Student: The target is a molybdate-transporting ATPase from Desulfovibrionales: MTLDARICKTLPHFTLDVAMTCPCGHLTAVVGPSGAGKTTFIRCLAGLEQPDEGHVKLNGTVWCDTAAGTFMPVRCRQLGFVFQDYPLFPHLDVLGNVSFATGDKKQARELLARMGIAHLAAQRPSAVSGGEKQRVALCQALARRPRMLLLDEPFSALDVDTRRSLRQTMLELKNELDIPIVHVTHDLEEAAMLGDTVIAVNAGIPDEQWLGRNMPAPRRHTTAPAARSAACGASLRTAPVSL

The starting minibinder is: MSKEEIYEKVKKILEKHGEDELLKEFEKKFRKEPEKVASLLEESLKRSKEGLYIIMQVVDLFPD

All structures and effects discussed here are computed predictions, so real binding may differ.

Does serine in place of the binder's Asp60 damage binding?

Tutor: It does; predicted binding suffers badly. Asp60, on helix 4, forms salt bridges with the target's Arg75 and Arg144. With serine, the binder cannot be placed reliably, probably because a neutral side chain cannot balance those positive charges.

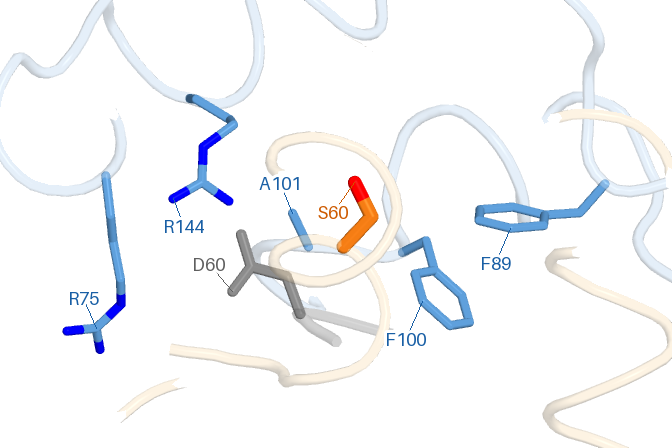
Serine (orange) in place of Asp60 (gray), with target residues including Arg75 and Arg144 in blue. Dashes in these pictures mark polar contacts in a single prediction; the text follows the consensus of the predictions, so the two can differ.

Student: Would threonine in place of Tyr53 improve, impair or maintain binding?

Tutor: It likely impairs it severely. This helix 4 tyrosine lies against the target's Leu48, Phe81, Phe83 and Tyr86. The candidate has no dependable binding position, which suggests that threonine is too small to cover this largely aromatic patch.

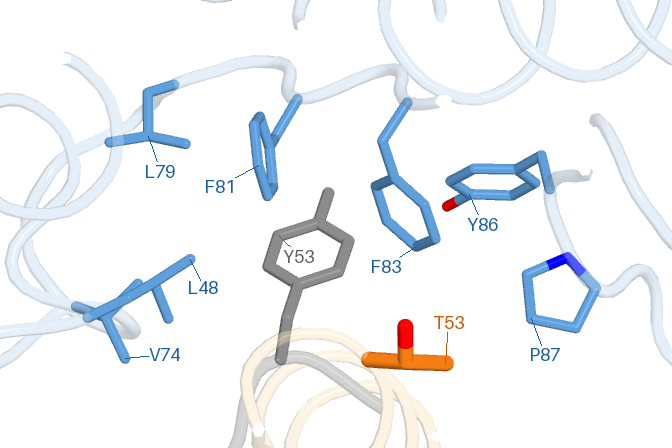
Threonine in place of Tyr53, overlaid on the template's pose, with target Leu48, Phe81, Phe83 and Tyr86.

Student: Is a candidate with phenylalanine in place of Gln57 likely to gain or lose affinity?

Tutor: Likely to lose a great deal. Gln57, also on helix 4, hydrogen-bonds to the target's Tyr86, Gln140 and Arg144 and touches its Phe100. Phenylalanine leaves the docking uncertain, presumably because its bulky ring offers those polar groups no hydrogen bonds.

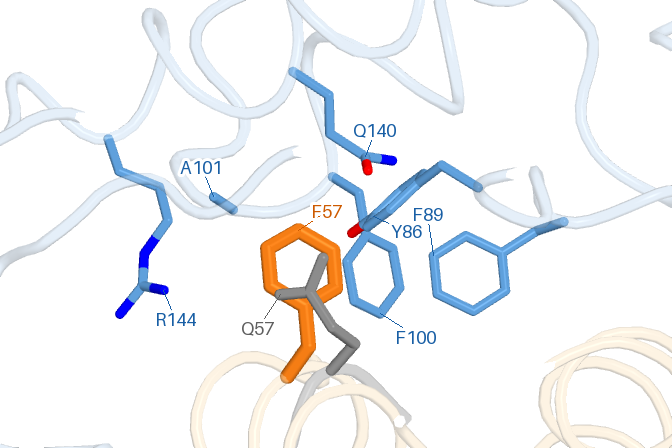
Phenylalanine in place of Gln57, with target Tyr86, Phe100, Gln140 and Arg144.

Student: What does proline in place of Asp60 do to affinity?

Tutor: It sharply reduces predicted affinity, and no convincing complex emerges. Proline cannot form the salt bridges to the target's Arg75 and Arg144 and, lacking a backbone amide hydrogen, may also distort helix 4.

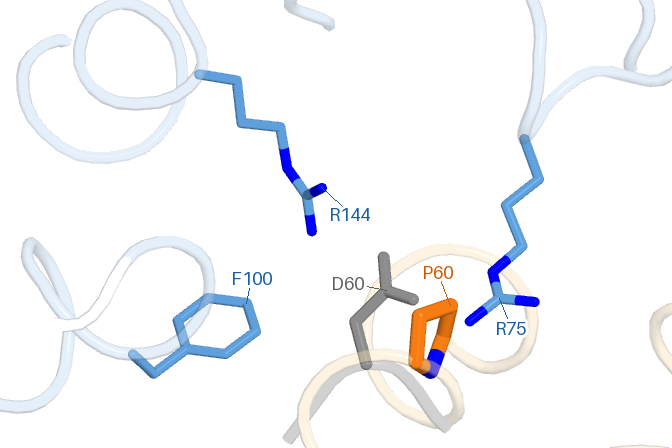
Proline in place of Asp60, overlaid on the template's pose, with target Arg75, Phe100 and Arg144.

Student: How is aspartate in place of Gly51 expected to compare with the template, our best design so far?

Tutor: Binding is likely improved. Neither residue makes steady contact with the target, so contacts don't explain the gain. Aspartate may stabilize the start of helix 4, where negative charge is generally welcome. This candidate becomes the template.

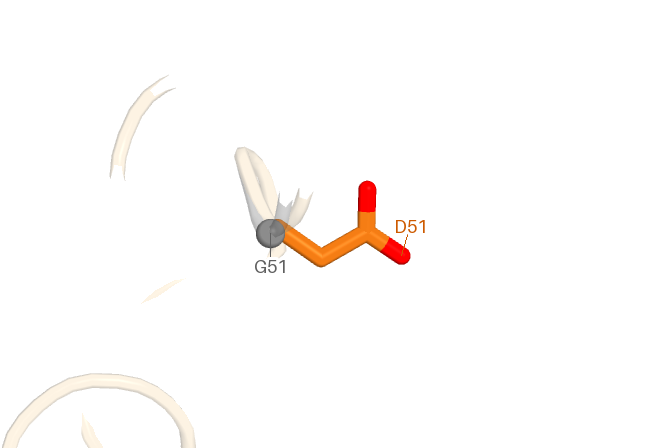
Aspartate in place of Gly51, with no target residue near enough to draw.

Student: Will the target be bound less tightly with histidine in place of Leu22?

Tutor: Yes, far less tightly, according to the prediction. Leu22, on helix 2, rests against the target's Arg75, whereas the histidine candidate has no clear placement. The more polar ring might disturb that contact or the packing of the binder's own helices.

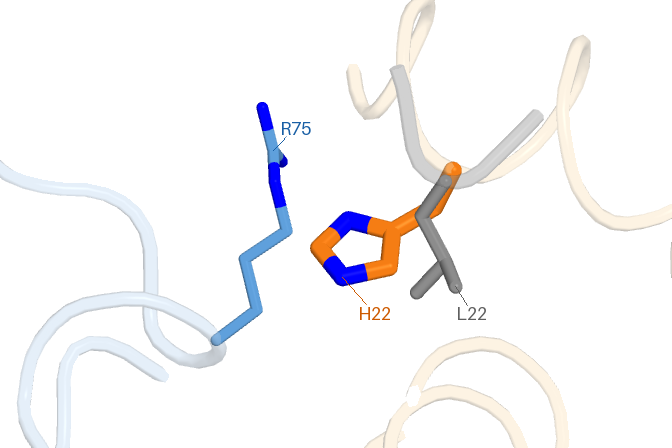
Histidine in place of Leu22, with target Arg75.

Student: Does methionine in place of Leu61 damage binding?

Tutor: It doesn't; modelled binding is about the same. Leu61, on helix 4, meets the target's Phe89 and Phe100. Methionine keeps both and reaches the target's His91 and Leu92, while binder Gln57 also comes against Phe89. Either hydrophobic side chain seems adequate, and the template keeps leucine.

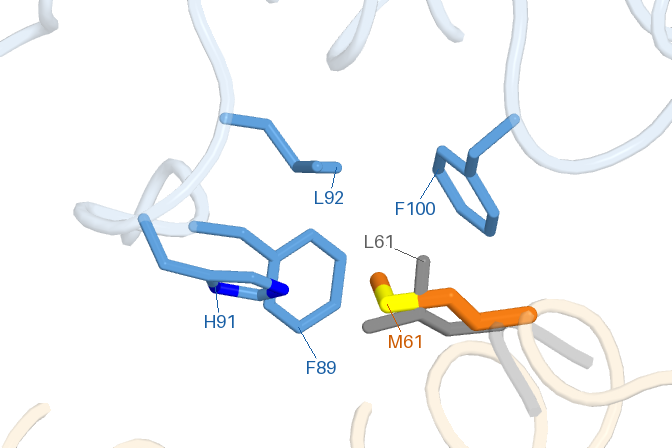
Methionine in place of Leu61, with target Phe89, His91, Leu92 and Phe100.

Student: Would aspartate in place of Glu50 improve, impair or maintain binding?

Tutor: It likely impairs it greatly. Glu50, in the loop before helix 4, forms a salt bridge with the target's Arg43 and lies against its Phe81 and Phe83, near its similarly charged Asp152. Aspartate keeps the charge interactions but loses both rings, probably because it is one carbon shorter. The binder shifts: its Arg47 pairs with target Asp85, while its Tyr53 leaves target Leu48 and Phe81.

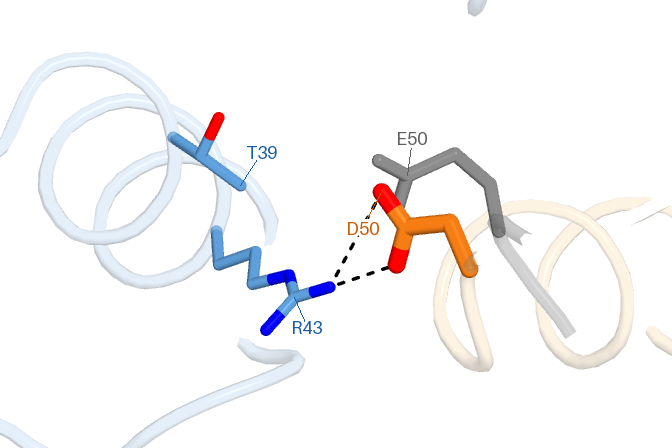
Aspartate in place of Glu50, with the template overlaid on the new pose beside target Thr39 and Arg43.

Student: Is affinity likely to rise or fall with arginine in place of Gln57?

Tutor: Likely to fall steeply. Arginine gives up glutamine's hydrogen bonds, instead bonding to the backbone of target Pro87 and touching target Phe89 as the binder shifts. A long, positive side chain seems poorly suited to a site beside the target's Arg144.

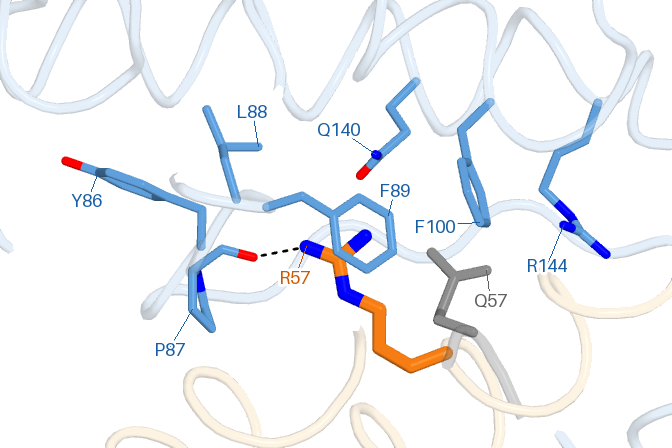
Arginine in place of Gln57, with target Tyr86, Pro87, Phe89, Gln140 and Arg144.

Student: What does valine in place of Glu50 do to affinity?

Tutor: It reduces predicted affinity, though less drastically than aspartate. Valine keeps the target's Phe81 and Phe83 and adds its Leu48, but loses the salt bridge to its Arg43. That arginine gains a hydrogen bond to the backbone of binder Lys49, and binder Tyr53 loses Phe83. Position 50 apparently benefits from both charge and nonpolar contact.

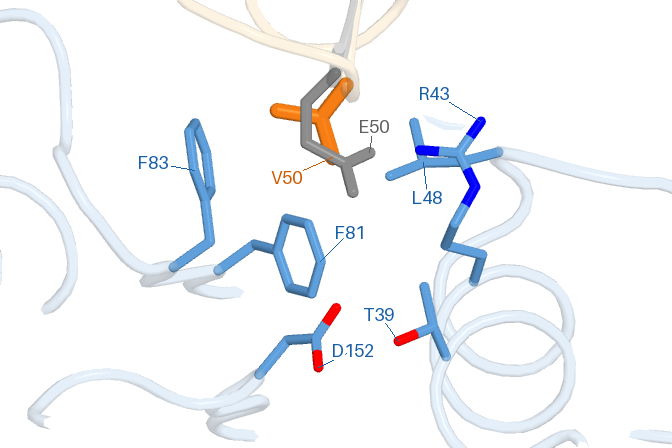
Valine in place of Glu50, with target Arg43, Leu48, Phe81 and Phe83.

Student: What is expected from isoleucine in place of Asp60, relative to the template?

Tutor: Binding is likely much impaired. The salt bridges to the target's Arg75 and Arg144 disappear, and isoleucine settles against its Phe89 and Phe100. The binder moves, and its Glu50 leaves target Phe81 and Phe83. New hydrophobic contact seems a poor substitute for the paired charges.

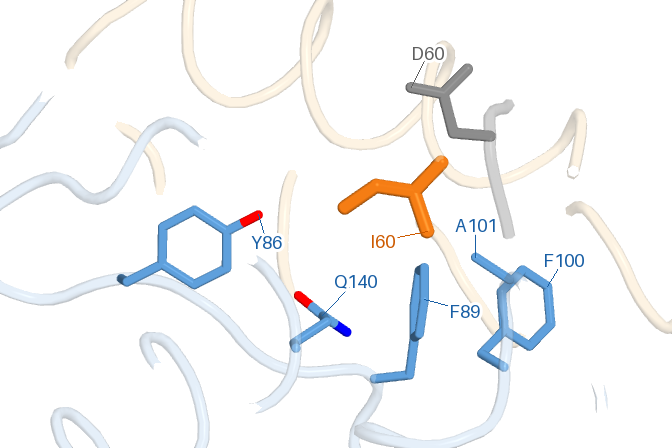
Isoleucine in place of Asp60, with the template overlaid on the new pose beside target Phe89 and Phe100.

Student: Will the target be held less tightly with arginine in place of Leu40?

Tutor: Yes, the expected hold is far weaker. In the template, Leu40 on helix 3 sits against the target's Phe89 and His91. Arginine yields no trustworthy arrangement, perhaps because it brings a charge into mostly nonpolar surroundings.

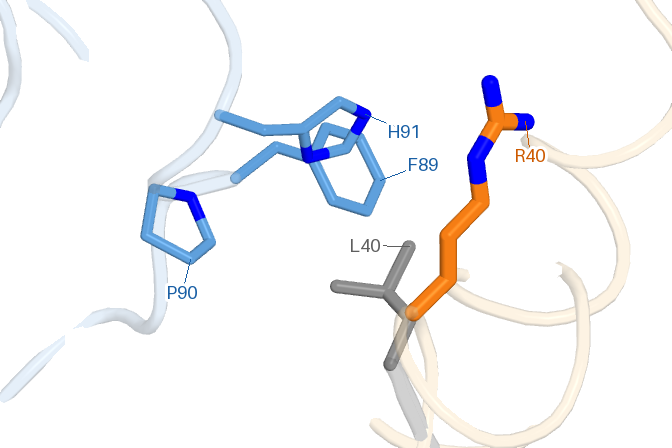
Arginine in place of Leu40, overlaid on the template's pose, with target Phe89, Pro90 and His91.

Student: Does arginine in place of Glu50 damage binding?

Tutor: It does; computed binding suffers heavily, and the binder's position becomes unresolved. Glutamate pairs with the target's Arg43, so reversing the charge plausibly turns attraction into repulsion, for which the nearby target Asp152 does not appear to compensate.

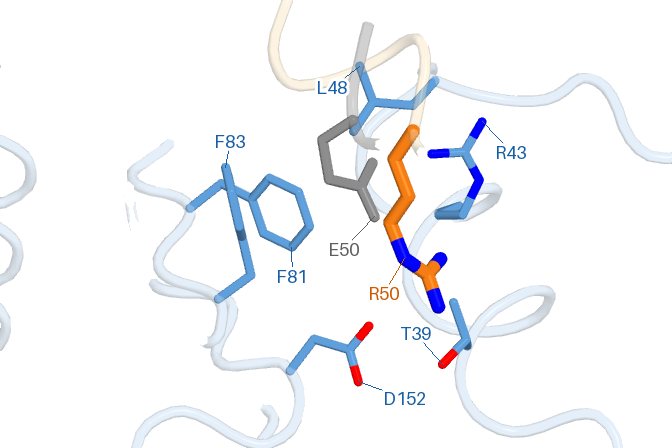
Arginine in place of Glu50, overlaid on the template's pose, with target Arg43, Phe81, Phe83 and Asp152.

Student: Would leucine in place of Ser44 improve, impair or maintain binding?

Tutor: It likely improves it. Ser44, on helix 3, only grazes the target's Pro87, whereas leucine fits against both Pro87 and neighbouring Phe89. Covering that nonpolar surface seems to outweigh the contacts lost between binder Leu22 and target Arg75, and between binder Arg47 and target Pro87. This candidate becomes the template.

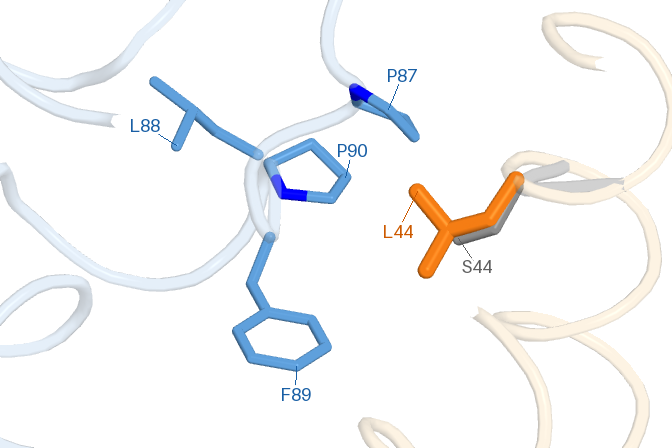
Leucine in place of Ser44, with target Pro87, Leu88, Phe89 and Pro90.

Student: Is a candidate with aspartate in place of Gln57 likely to gain or lose affinity?

Tutor: Likely neither; predicted affinity holds. Aspartate keeps the hydrogen bond to the target's Tyr86 and the contact with its Phe100, loses the bond to its Gln140, and forms a salt bridge with its Arg144. These differences, with some contacts traded elsewhere, appear to balance. The template keeps glutamine.

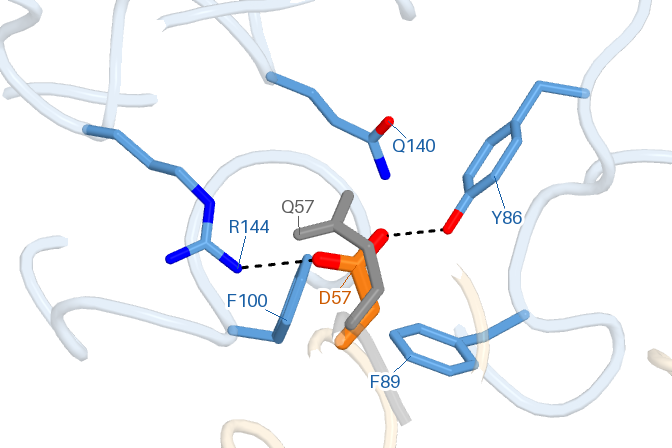
Aspartate in place of Gln57, with target Tyr86, Phe100, Gln140 and Arg144.

Student: Which design is best overall?

Tutor: The one with aspartate in place of Gly51 and leucine in place of Ser44. It is predicted to bind far better than the starting design, and its interface is modelled with confidence: MSKEEIYEKVKKILEKHGEDELLKEFEKKFRKEPEKVASLLEELLKRSKEDLYIIMQVVDLFPD

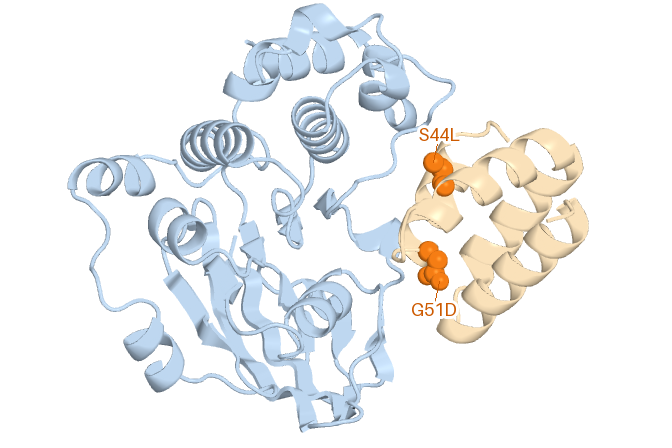
The final complex, with the target pale blue, the binder pale orange, and the binder's Leu44 and Asp51 side chains as orange spheres.

Student: What does this target want from a binder?

Tutor: The predictions favor an interface carried by helix 4 and the loop before it. Binder Asp60 supplies negative charge for target Arg75 and Arg144, and binder Tyr53 a large ring for the patch around target Phe81 and Phe83. Binder Glu50 reaches that patch while pairing with target Arg43. Position 57 suits a modest hydrogen-bond acceptor, glutamine or aspartate.

They also favor hydrophobic side chains around the target's Phe89: leucine at binder positions 40 and 44, and leucine or methionine at 61. The binder's Asp51 and Leu22 are worth keeping, possibly for the sake of its fold.

They argue against removing the charge at 50 or 60, shortening Glu50 or Tyr53, and putting phenylalanine or arginine at 57, arginine at 40 or histidine at 22.